User: My target is the small ribosomal subunit protein uS8 from Thermus thermophilus: MLTDPIADMLTRIRNATRVYKESTDVPASRFKEEILRILAREGFIKGYERVDVDGKPYLRVYLKYGPRRQGPDPRPEQVIHHIRRISKPGRRVYVGVKEIPRVRRGLGIAILSTSKGVLTDREARKLGVGGELICEVW

The starting nanobody is: QLQLVESGGGLVQAGGSLRLSCTASGSVFRWGWFRQGPGKEREFVAYINVGSGGTYYADSVKGRFTISRDNAKNTLYLQMNSLKSEDTAVYYCAALSLGGDGLLVWGKGTRVTVSS

Structure prediction before any mutation:
């Protein structure tokens, strides 16, 4: 279902990390690319690259994990603990600069689409802009 | 369950340096320092993403404070240089614990006083 391509990307990332995949592919878009750039810069993913799958442009997202756990379950710890779509088609969420939330008291991030580009909550506050509240991650 | 214990606070002259430490009793993700000055709300100072090593600073401390960690000791540090009177505050260690819901945990704080 492609009524919300951003939610689709976030869900593919979430599901892929939970089964410890090395990567997951999503149909390419400029907006998705801006979100992935922030996720990589903030340390939630390793990075991404543009790839061609069956003649169509995709973004291959390289997933990140923490160190191996001690004890009976040796699987690596998750780096993304929470990733959630906030503004959705049919129910958009816009915030002014004073209404930008602090995610986990500032230890997480929010990603906004603003007149100055796709920004984190910290960047949007620094630039004094509000915008559409796209997602939160921590 | 997760506990955070700060140390290293004290009285220091303006222009001086201090190093704060925070030891965690368990695994953490996104680990940082906050502070609360007299009559002010608690504010963000710096954090580190344990998985990526990425660091972020409040503008008021950027270039003067350095956050780092020692994985073997499970300890977070805040090196504070060129201290100013406005840096006087109780400094709190905070972390998201690794686990199901990333529970936010606070230490009890360590006091830093910068005298002129």

How does it sit on the target?

Expert: It has no reliable predicted placement. All structures and outcomes here are computed, with nothing measured in a lab. Numbering runs sequentially along each chain, without an antibody scheme.

User: The first mutant pairs W31M, at the end of CDR1, with L103E in CDR3. Neither old residue has contacts we can trust. Might it be expected to bind more poorly?

Expert: No; it should bind better, and it becomes the parent sequence. A pose emerges, with M31 grazing target L107 and E103 grazing target R104. Less bulk or an acid near arginine could help, but neither swap can be credited alone.

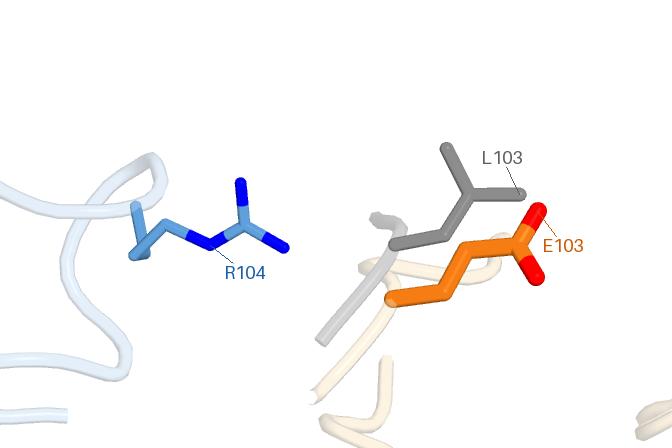
L103E beside target R104, with the old side chain gray, the new one orange and target residues blue. Here and below, any dashes link polar atoms that lie close in one sampled model; the text goes by what most predictions agree on, which may be fewer bonds.

User: In CDR3, L98 rests against target E77. Rate L98H as positive, negative, or null for affinity.

Expert: Null, the prediction suggests, so leucine stays. H98 lies against target G66, P67 and V79, while binder F29 leaves target H81 and W138. The gains and losses may cancel.

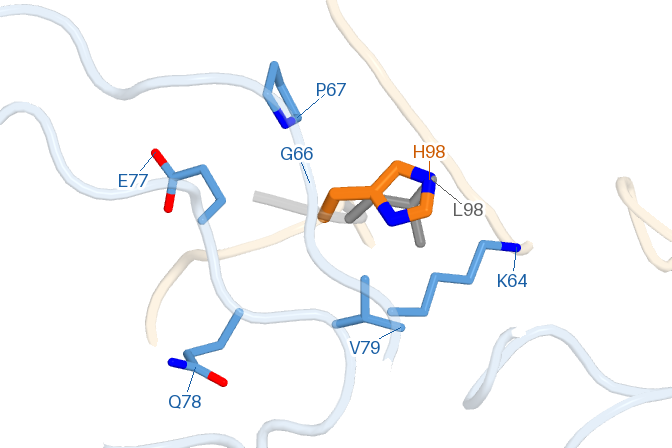
L98H with target K64, G66, P67, E77, Q78 and V79, the old binder overlaid on the new pose.

User: R30 in CDR1 forms a salt bridge with target E42, contacts target F44 and L107, and hydrogen-bonds to that leucine's backbone. What happens to binding if we go with R30K?

Expert: Predicted binding gets weaker, and the pose becomes uncertain. Lysine keeps the charge, so the site probably needs arginine's reach and its several hydrogen-bond donors.

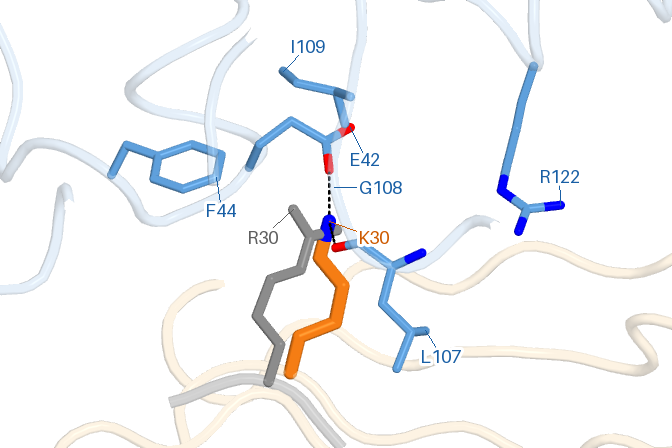
R30K among target E42, F44, L107, G108, I109 and R122.

User: G102 in CDR3 makes a backbone hydrogen bond to target R104. Does the nanobody bind better with G102N?

Expert: No, it is predicted to bind far worse, with no dependable placement. Glycine may allow a backbone shape or close approach that asparagine cannot match.

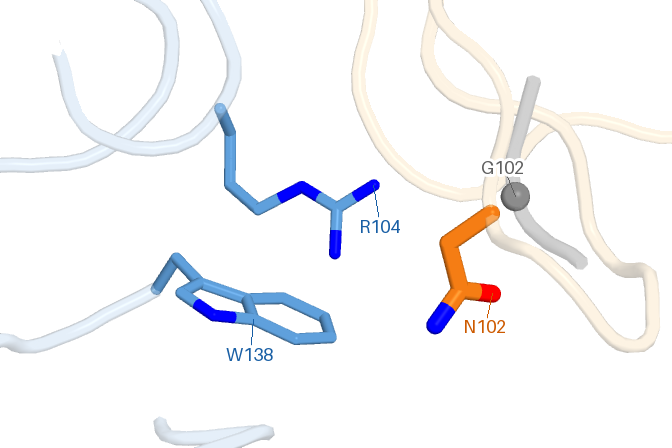
G102N with target R104 and W138, the old binder overlaid on the new pose.

User: Its neighbor D101 only brushes target W138. Might the D101N mutant bind more poorly?

Expert: No; predicted binding is similar, and aspartate stays. N101 skims target H81 and W138, so the charge seems dispensable at this marginal contact.

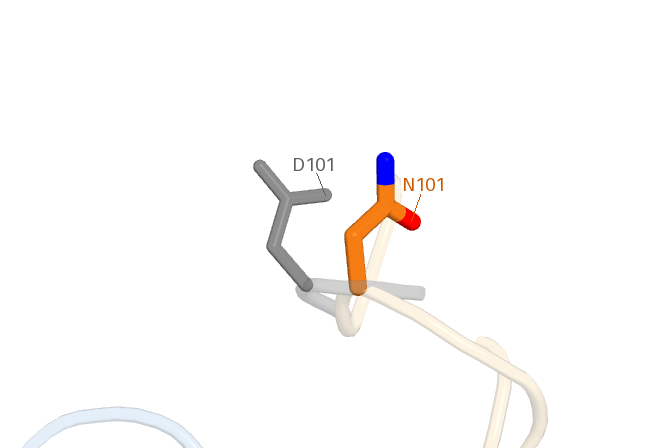
D101N, with no target residue close enough to draw.

User: G99, also in CDR3, has no consistent target contact. Is G99S positive, negative, or null for affinity?

Expert: Positive, by prediction, and it joins the parent sequence. S99 itself only grazes target E77. Binder S27, F29 and L98 gain packing against target P67, G43 and V79 respectively, while F29 leaves target H81 and W138, and binder R30 leaves target F44. Serine may help indirectly by restraining a flexible loop.

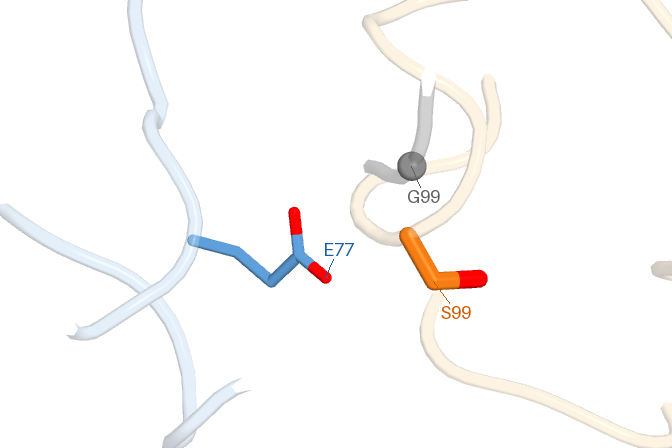
G99S beside target E77.

User: N49 in CDR2 hydrogen-bonds to the backbone of target E42. What happens with N49A?

Expert: Modelled binding probably weakens, so asparagine stays. Alanine hardly reaches E42 and has no side-chain donor. Binder Y56 picks up a hydrogen bond and packing with that glutamate, but perhaps not enough to compensate.

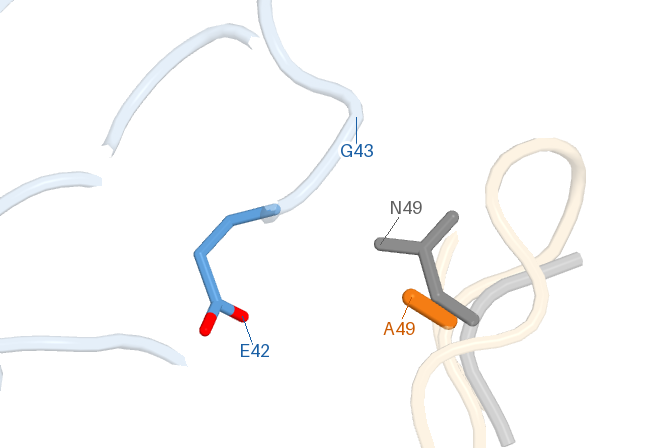
N49A near target E42 and G43.

User: V28 in CDR1 has no lasting contact with the target. Does V28T bind better?

Expert: No, it is computed to be about the same, and valine stays. T28 brushes target E77 and the pose shifts, with binder F29 trading target G43 and F44 for H81 and W138. The two arrangements seem comparably favorable.

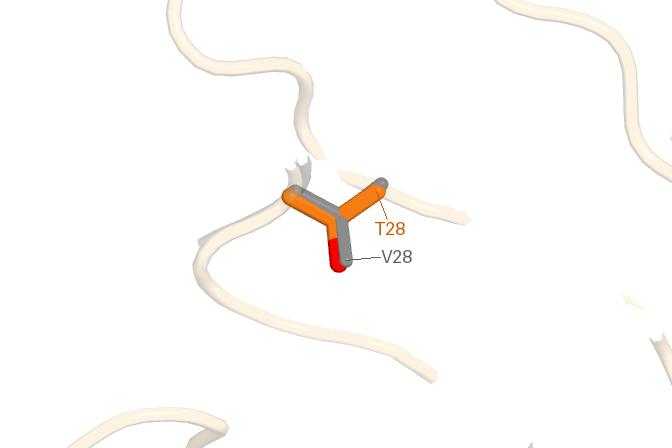
V28T, the old binder overlaid on the new pose, with no target residue near enough to show.

User: Binder E103 only grazes target R104. Might E103Q be expected to bind more poorly?

Expert: No; similar binding is expected, so the parent sequence is unchanged. Q103 makes the same light contact, which suggests that negative charge here is not essential to the first mutant's gain.

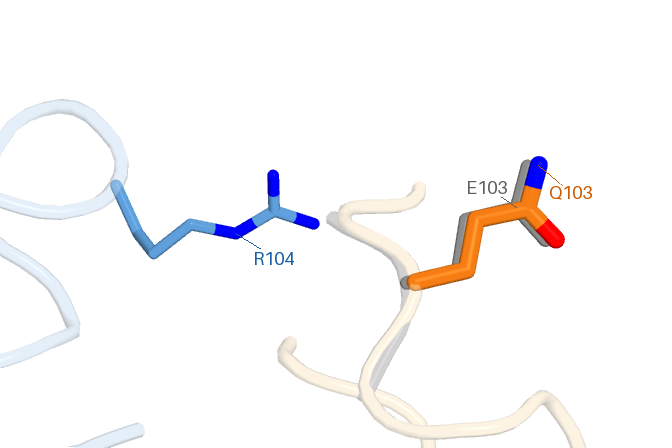
E103Q beside target R104.

User: L104, late in CDR3, nestles against target R104, R105 and L107. Rate L104R as positive, negative, or null.

Expert: Strongly negative in the prediction, leaving no convincing pose. The swap probably sacrifices nonpolar packing while pushing a positive charge toward the target's arginines.

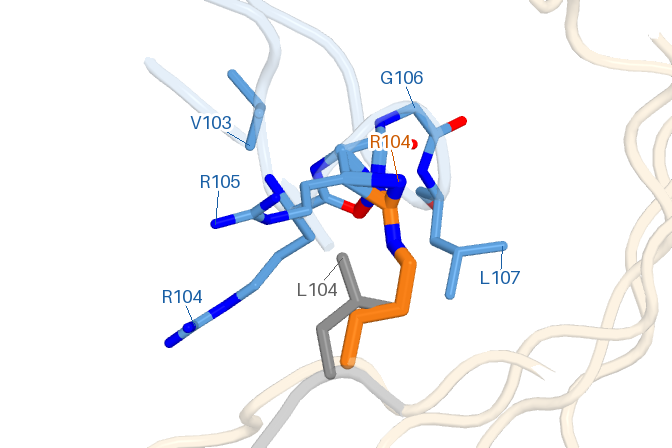
L104R with target V103, R104, R105, G106 and L107, the old binder overlaid on the new pose.

User: Binder R30 holds target E42 and L107, though it lies near the like-charged target R122, and binder N49 bonds to the backbone of E42. What happens if we combine R30Y and N49K?

Expert: Predicted binding gets much weaker, and the placement is no longer trustworthy. Losing the salt bridge and hydrogen bonds is a plausible cause, consistent with R30K and N49A, but the damage cannot be apportioned between the swaps.

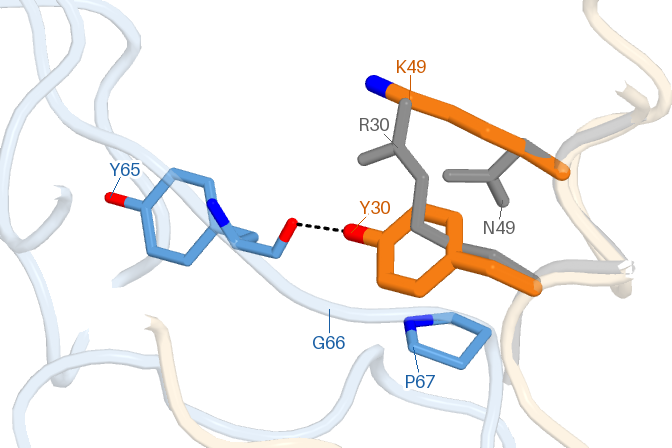
R30Y and N49K with target Y65, G66 and P67, the old binder overlaid on the new pose.

User: Binder D101 now skims target H81 and W138. Does the nanobody bind better with D101S?

Expert: No, worse binding is predicted. S101 keeps those light contacts, so they do not explain the drop. Elsewhere, binder S27 loses target P67, and binder F29 trades target G43 and V79 for H81. Since asparagine is tolerated on an earlier parent sequence, size or shape may matter more than charge.

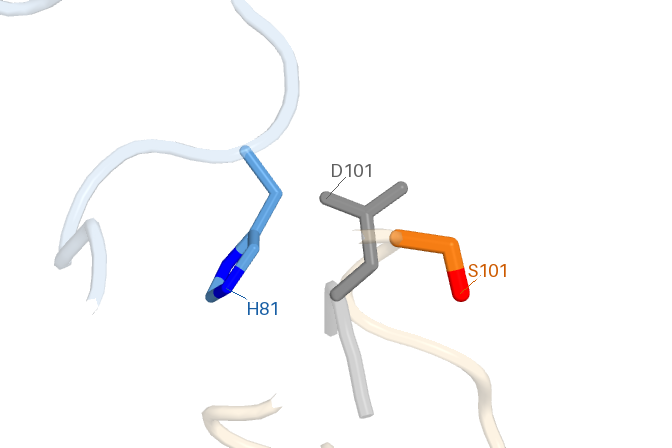
D101S near target H81.

User: Back to binder L104, lying against target R104, R105 and L107. Might L104W bind more poorly?

Expert: Yes, far poorer binding is expected, without a reliable pose. Tryptophan is hydrophobic but much larger. Together with L104R, this suggests a snug site with room for leucine and little more.

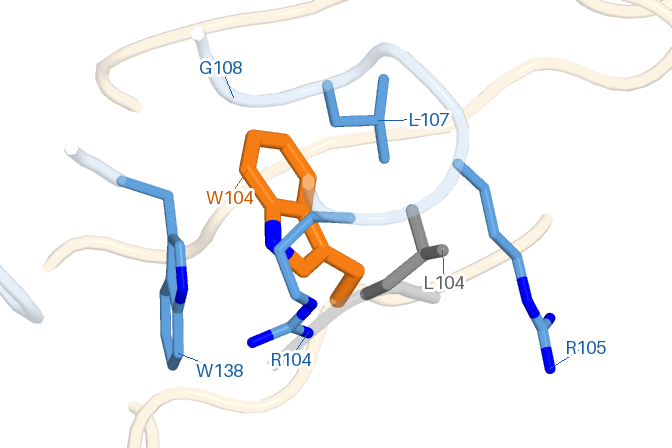
L104W among target R104, R105, L107, G108 and W138.

User: Y56, at the far end of CDR2, leans on target R122. How would you rate Y56W for affinity?

Expert: Positive, according to the prediction, and it enters the parent sequence. W56 spreads across R122, E123 and K126 on a target helix, its larger ring probably covering the nonpolar stretches of these charged side chains. Binder R30 also no longer sits close to target R122, which may ease repulsion.

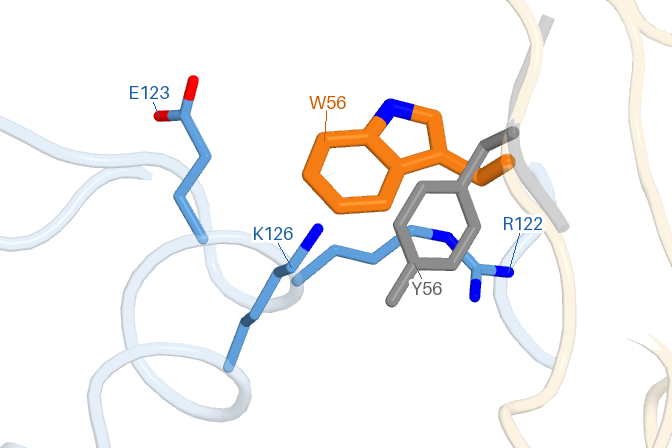
Y56W with target R122, E123 and K126.

User: A95, at the base of CDR3, just reaches target L107. What happens to binding with A95E?

Expert: It is predicted to get much weaker. E95 still only grazes L107, but binder S27 loses target P67, and binder F29 moves from target G43 and F44 to G66, P67 and E77. A larger, charged residue may fit badly here and disturb the neighboring loops.

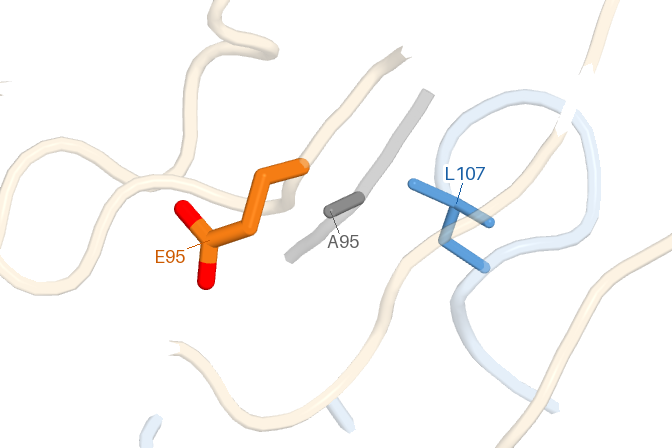
A95E beside target L107.

User: Which design comes out best overall?

Expert: The one carrying W31M, Y56W, G99S and L103E: QLQLVESGGGLVQAGGSLRLSCTASGSVFRMGWFRQGPGKEREFVAYINVGSGGTWYADSVKGRFTISRDNAKNTLYLQMNSLKSEDTAVYYCAALSLSGDGELVWGKGTRVTVSS

It is predicted to bind far better than the start, with moderate confidence in the interface.

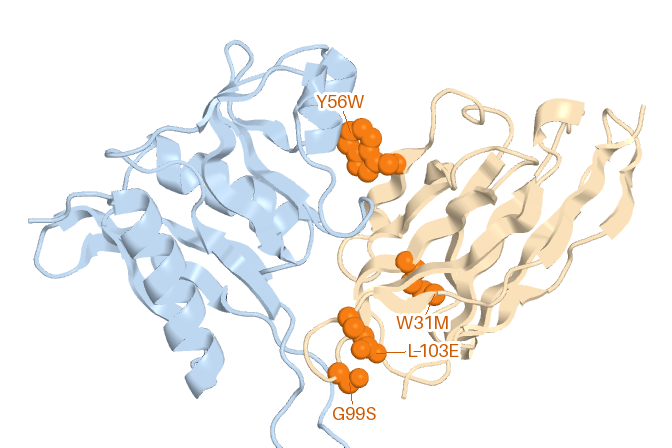
The final complex, with the target pale blue, the binder pale orange and side chains that differ from the start as orange spheres.

User: What does this target want from a binder?

Expert: The predictions favor arginine at binder position 30, linking target E42 and L107, and probably asparagine at 49 to bond with the E42 backbone. They favor glycine at 102 against target R104, leucine at 104 against target R105 and L107, and a broad aromatic at 56 over the helix bearing target R122. Serine is preferred to glycine at 99, while M31 and E103 show a benefit only as a tested pair.

Binder F29 also covers target G43, F44 and V79, binder Y47 and L96 meet target L107, and binder F34 and W106 meet target R105, though no swap tests these. Binder positions 28, 98 and 103 tolerate T, H and Q respectively, and 101 accepts asparagine but not serine. The predictions argue against replacing R30, even with lysine, and against asparagine at 102, bulkier residues at 104 or glutamate at 95.